# Mutating a nanobody against a MoaD/ThiS family protein

Target, a bacterial MoaD/ThiS family protein: MATIRIPTPLRPYTNGRSDLTVSGGTIGQVLDNLVQQYPALRAHIFNENGELRPFVNLFIGEDNINDLQGTHTPVKEEDRILLIPSIAGG

Starting nanobody (VHH): QVQLQESGGGLVQAGGSLRLSCTTSGLTRPPLAESWFRQAPGEEREFVGAISPSGGITDYADSVKGRFTISRDNAKNTFYLQMNSLKTEDTAVYYCAALRIDWADDGEPDRYWGQGTQVTVSS

Numbering is sequential along each chain, not by an antibody scheme. All structures and outcomes here are predictions, with no affinity measurements behind them.

The site includes the target's strand residues N57, F59, L82 and I84, its loop residues P54, F55 and E62, and its C-terminal tail. The nanobody's CDR2 starts out against target F55, while CDR1 and CDR3 meet the strands. CDR3 also reaches target R5, T8 and R11. Each mutant is compared with the parent sequence, meaning the best design up to that point.

## G55R/I57A/W103F

This mutant is expected to enhance affinity and becomes the parent sequence. In CDR2, G55 had no stable contact, whereas arginine hydrogen-bonds to the backbone of target L52 and R53 and rests on target P54. Binder A57 keeps target P54 but gives up target F55. In CDR3, F103 meets target F59, E62 and L82, as tryptophan did. Binder S54 also gains a hydrogen bond to target N66. The new polar contacts plausibly help, although no mutation is tested alone.

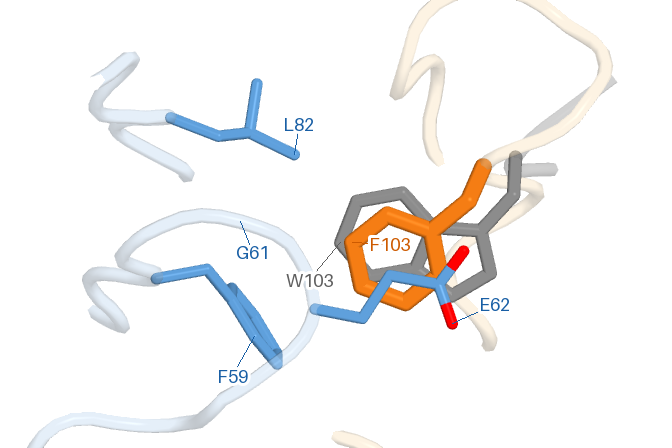
W103F beside target F59, G61, E62 and L82, with the old side chain gray, the new one orange and the target blue. Only one of the repeated predictions is pictured each time, with dashes for its possible hydrogen bonds; the text follows the consensus of the predictions, so the two can differ.

## A50G/T58V/F103W

Predicted affinity is much lower. Losing the methyl at binder position 50 removes packing against target F55, which binder A33 also leaves. Position 58 only grazes that ring either way. Tryptophan at 103 adds target G61 to its contacts, so touching more residues is no guarantee of improvement. Looser packing around target F55 may be the cost.

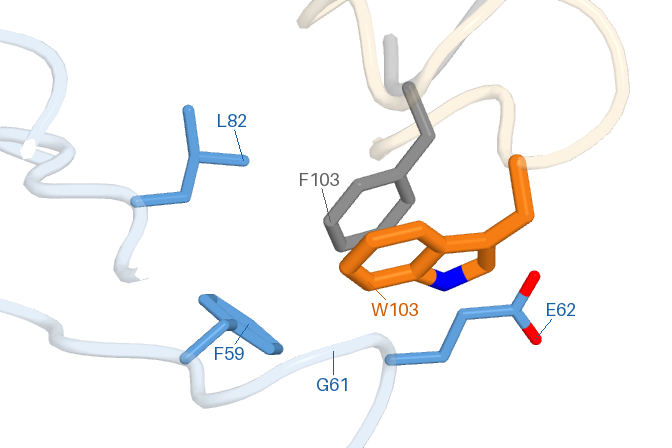
F103W with target F59, G61, E62 and L82.

## I101L/F103Y/P109L

The modelled interaction gets weaker with these CDR3 mutations. L101 trades target I84 for F59, and L109 stays on target I84. Y103 hydrogen-bonds to the backbone of target E62 but loses target L82. Salt bridges from binder R29 to target E62 and binder E108 to target R11 also disappear, perhaps outweighing the new bond.

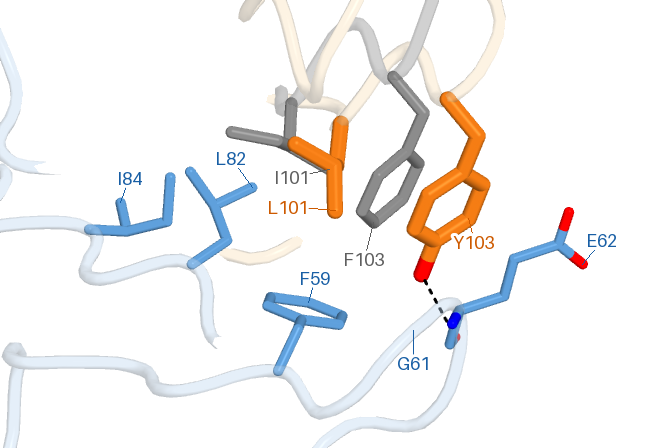
F103Y and I101L near target F59, E62, L82 and I84.

## L32I/S35Y/I51N

The ranking is essentially unchanged, so the parent sequence stays. In CDR1, I32 keeps target F59 and I84 but loses target N57. Y35 replaces a hydrogen bond to the backbone of target G89 with packing on target A88. Binder position 51 hardly reaches target F55 with either side chain. Small gains and losses may cancel.

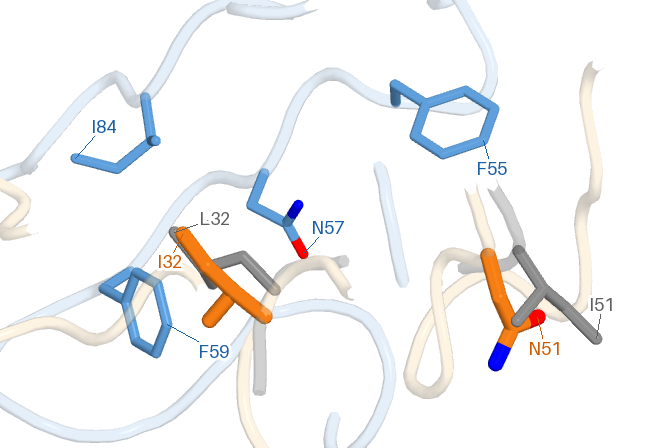
L32I and I51N near target F55, N57, F59 and I84.

## L32Y/A57S

This pair is far inferior by the score, and no reliable pose emerges. In the parent sequence, L32 fits against target N57, F59 and I84, while A57 touches target P54. Tyrosine could crowd the first patch, and serine makes the second contact more polar, but both explanations are inferences.

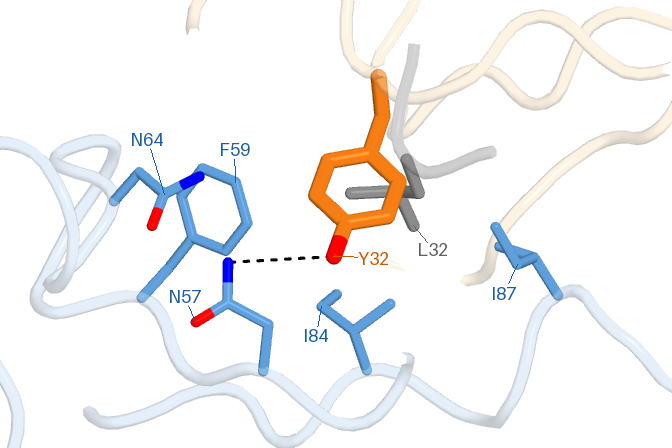
L32Y with target N57, F59, N64, I84 and I87.

## A57V/E108S/P109F

The mutant ranks lower. Binder V57 adds packing on target F55, and F109 reaches target I87 as well as I84. However, E108 formed salt bridges with target R5 and R11 and a hydrogen bond with target T8, and the short, neutral serine keeps none of these. The extra hydrophobic contact apparently cannot compensate.

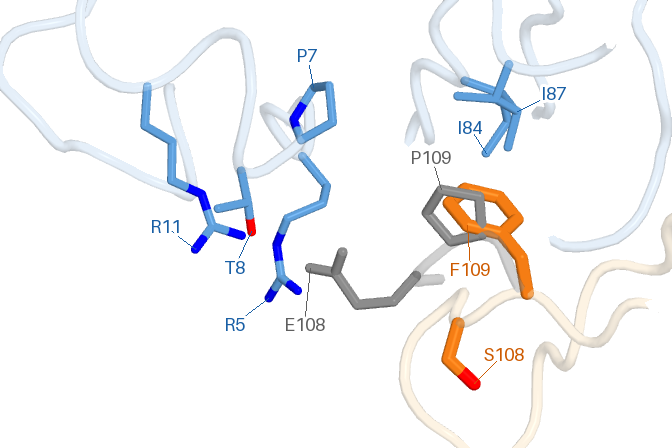
P109F and E108S near target R5, T8, R11, I84 and I87.

## L32Y/I51R/R55S

Predicted affinity drops sharply, and the binder's placement is uncertain. Tyrosine again replaces the leucine on the target's strands, and arginine puts a charge at position 51, which scarcely met the target. Serine is probably too short to reproduce binder R55's bonds to the backbone of target L52 and R53. Both L32Y mutants fare badly, though each carries other mutations.

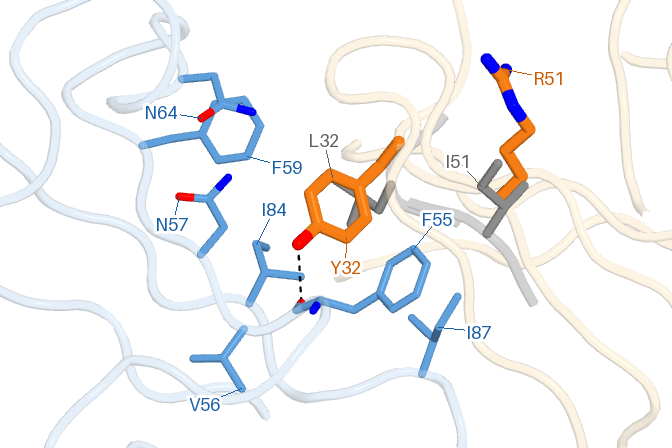
L32Y and I51R near target F55, N57, F59 and I84.

## S52M/S54K/D59G

These CDR2 mutations are expected to reduce affinity greatly, and they yield no trustworthy pose. Binder S52 and D59 both lay against target F55, and binder S54 hydrogen-bonded to target N66. Two long side chains may not fit where the serines sat, while glycine removes a side chain from beside the ring.

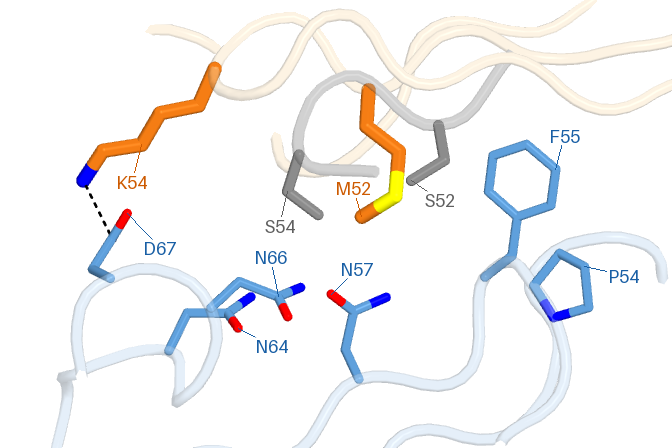
S52M and S54K near target P54, F55, N66 and D67.

## R29H/A57K/F103Q

This combination ranks far lower, with no dependable model of the complex. Histidine, shorter and mostly neutral, is a poor substitute in the salt bridge from binder R29 to target E62. Lysine brings bulk and charge beside target P54, and glutamine removes the binder's ring from target F59 and L82. Any of these could contribute.

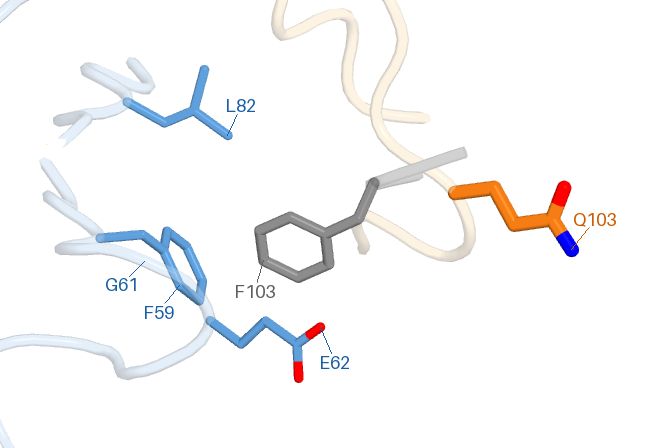
F103Q with target F59, G61, E62 and L82.

## L32V/A50V/P109S

The modelled interaction weakens. Binder V32 retains target N57 and F59 but falls short of I84, and S109 loses proline's contact with that same residue. V50 still meets target F55, although binder A33 no longer does. Thinner coverage of the hydrophobic target I84 is one reasonable explanation.

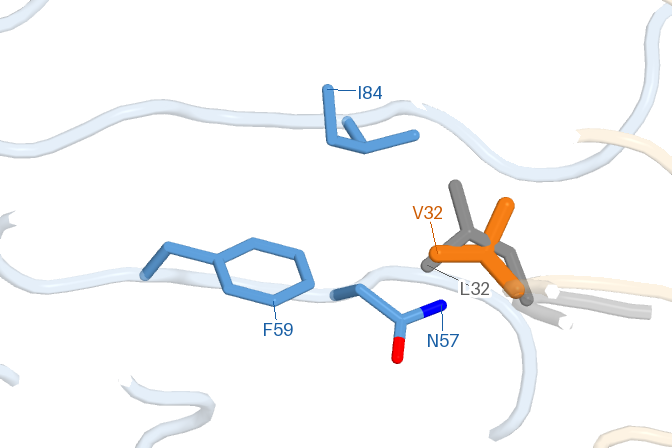
L32V with target N57, F59 and I84.

## P30R/I101L

Predicted affinity is higher, and both mutations enter the parent sequence. In CDR1, P30 made no lasting contact, but arginine forms a salt bridge with target D67. L101 adds target F59 to its contacts with target L82 and I84. The gain comes even though binder E108 loses its bridge to target R11 and binder L32 leaves target I84. I101L appeared earlier in a lower-ranked mutant, which hints at P30R as the source without proving it.

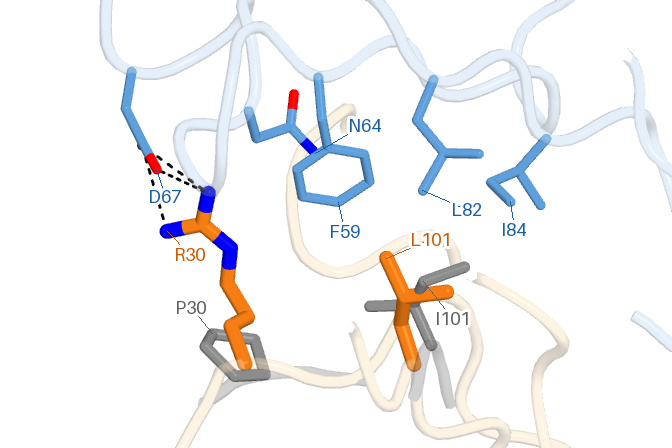
I101L and P30R near target F59, D67, L82 and I84.

## R30P/L32V/F103M

The result is far inferior by the score, and the pose cannot be established. Proline removes the charge that paired with target D67. Valine shortens the side chain facing target N57 and F59, while flexible methionine replaces the flat ring on target F59 and L82. Disturbing three contact points together may be too much.

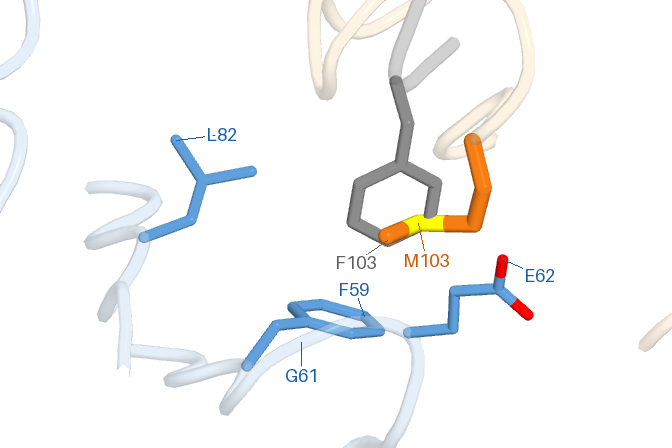
F103M with target F59, G61, E62 and L82.

## L32V/A33T

This CDR1 pair is expected to reduce affinity. V32 touches target N57 and F59, as leucine did. T33 keeps target F55 but loses target G90, and binder L101 slips off target L82. These modest shifts do not clearly explain the result, though every mutant containing L32V has ranked below its parent sequence.

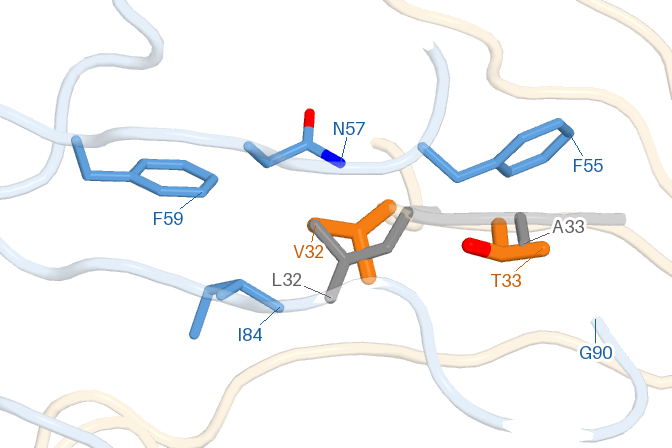
L32V and A33T near target F55, N57, F59, I84 and G90.

## R29Y/L101A/F103Q

The modelled interaction gets much weaker. Binder Y29 loses both the salt bridge and the backbone hydrogen bond to target E62. A101 only brushes target F59 and I84, and Q103 keeps target E62 but leaves target F59 and L82. CDR3 thus gives up most of its cover over the hydrophobic strands, probably at considerable cost.

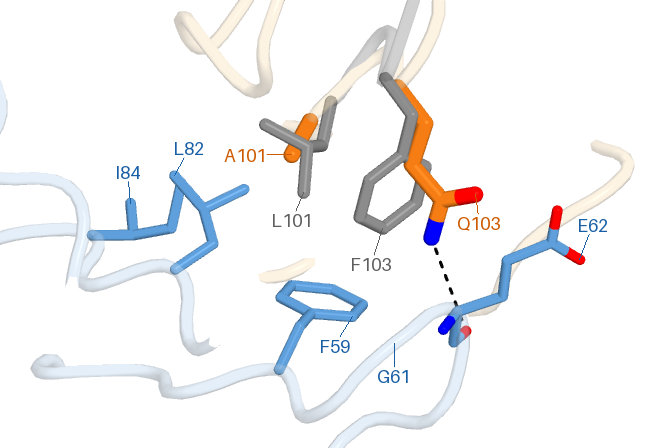
F103Q and L101A near target F59, E62, L82 and I84.

## D106G/P109T

Predicted affinity stays about level, and the parent sequence is retained. Glycine removes the salt bridge from binder D106 to target R5, while threonine gives up proline's packing on target I87. Neither contact seems essential here. Exposed salt bridges often contribute little because water competes for both charges.

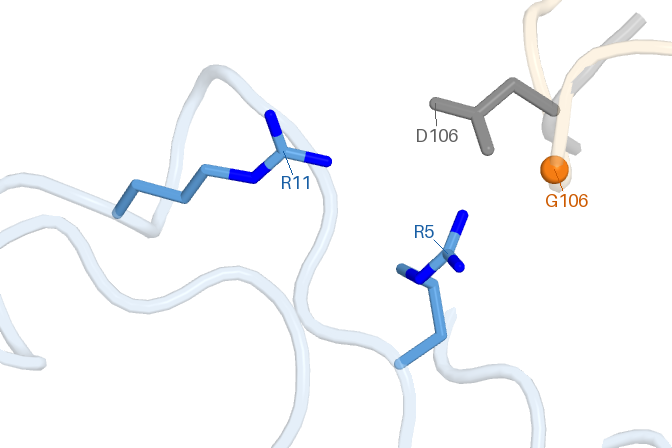
D106G with target R5 and R11.

## R100L/L101V/D106G

This CDR3 mutant is superior by the score and becomes the parent sequence. Position 100 has no persistent target contact as either arginine or leucine. V101 keeps target F59 and I84 but releases L82, G106 gives up the bridge to target R5, and binder L32 regains target I84. The contacts do not readily account for the gain, which might reflect a better loop conformation.

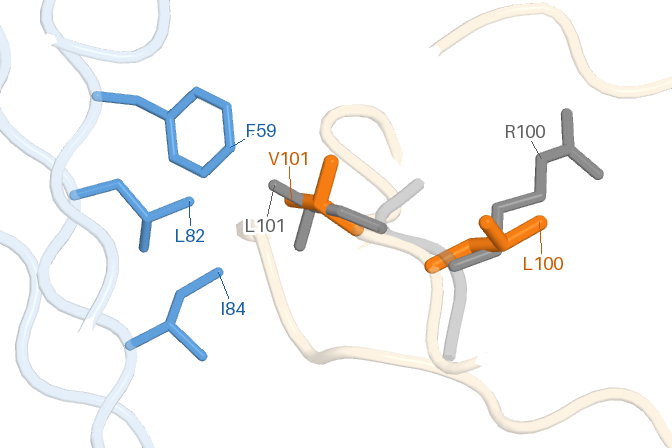
L101V and R100L near target F59, L82 and I84.

## I51P/L99W/F103L

The mutant ranks far lower and has no convincing pose. Proline could distort the backbone at binder position 51, which had little direct contact. Tryptophan may be too large where binder L99 met target I87, and leucine at 103 removes the aromatic face from target F59 and L82.

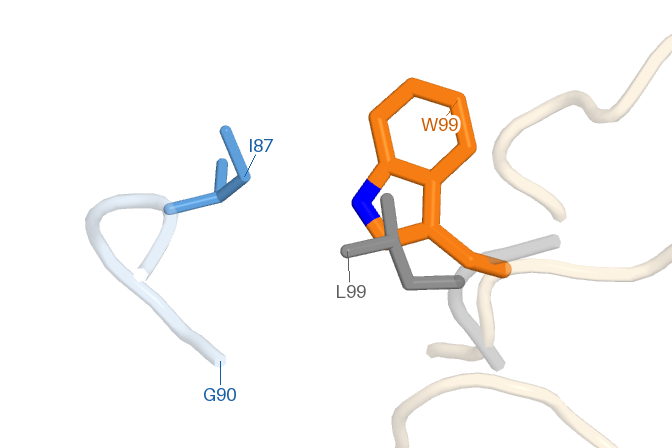
L99W near target I87 and G90, with the mutant laid onto the earlier design's pose.

## A33F/S52G/P109S

A large reduction in affinity is predicted, again without a reliable pose. Binder A33 and S52 both sat against target F55, so phenylalanine may collide with that ring while glycine withdraws support. Serine also replaces the proline that rested on target I87.

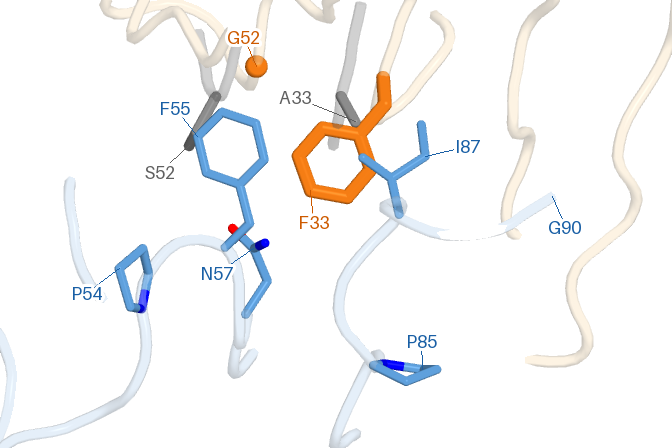
A33F and S52G near target P54, F55, N57 and I87.

## The final design and what the predictions favor

The best design overall is the R100L/L101V/D106G mutant: QVQLQESGGGLVQAGGSLRLSCTTSGLTRRPLAESWFRQAPGEEREFVGAISPSRGATDYADSVKGRFTISRDNAKNTFYLQMNSLKTEDTAVYYCAALLVDFADGGEPDRYWGQGTQVTVSS

Relative to the start, it carries P30R/G55R/I57A/R100L/I101V/W103F/D106G. It ranks far higher, and its interface is predicted with confidence.

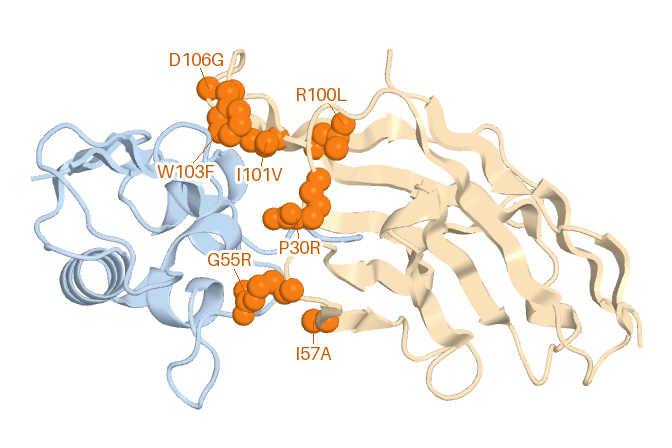
The final complex, with the target pale blue, the binder pale orange and side chains that differ from the start as orange spheres.

Because the mutations came in groups, individual preferences remain inferences. The predictions favor covering target F59, L82 and I84 with moderately sized hydrophobic side chains: leucine at binder position 32, valine or leucine at 101, and phenylalanine at 103. Around target F55 they favor the compact binder residues A33, A50 and S52, together with D59. Binder L99 and P109 cover target I87.

At the edges, the favored design uses arginines at binder positions 29 and 30 for target E62 and D67, and another at 55 for the backbone of target L52 to P54. Binder S54 hydrogen-bonds to target N66, and binder E108 pairs with target T8 and R11. The bridge from binder position 106 to target R5 appears dispensable.

The predictions argue against crowding or uncovering target F55, putting tyrosine or valine at binder position 32, shrinking 101 to alanine, or replacing the aromatic ring at 103.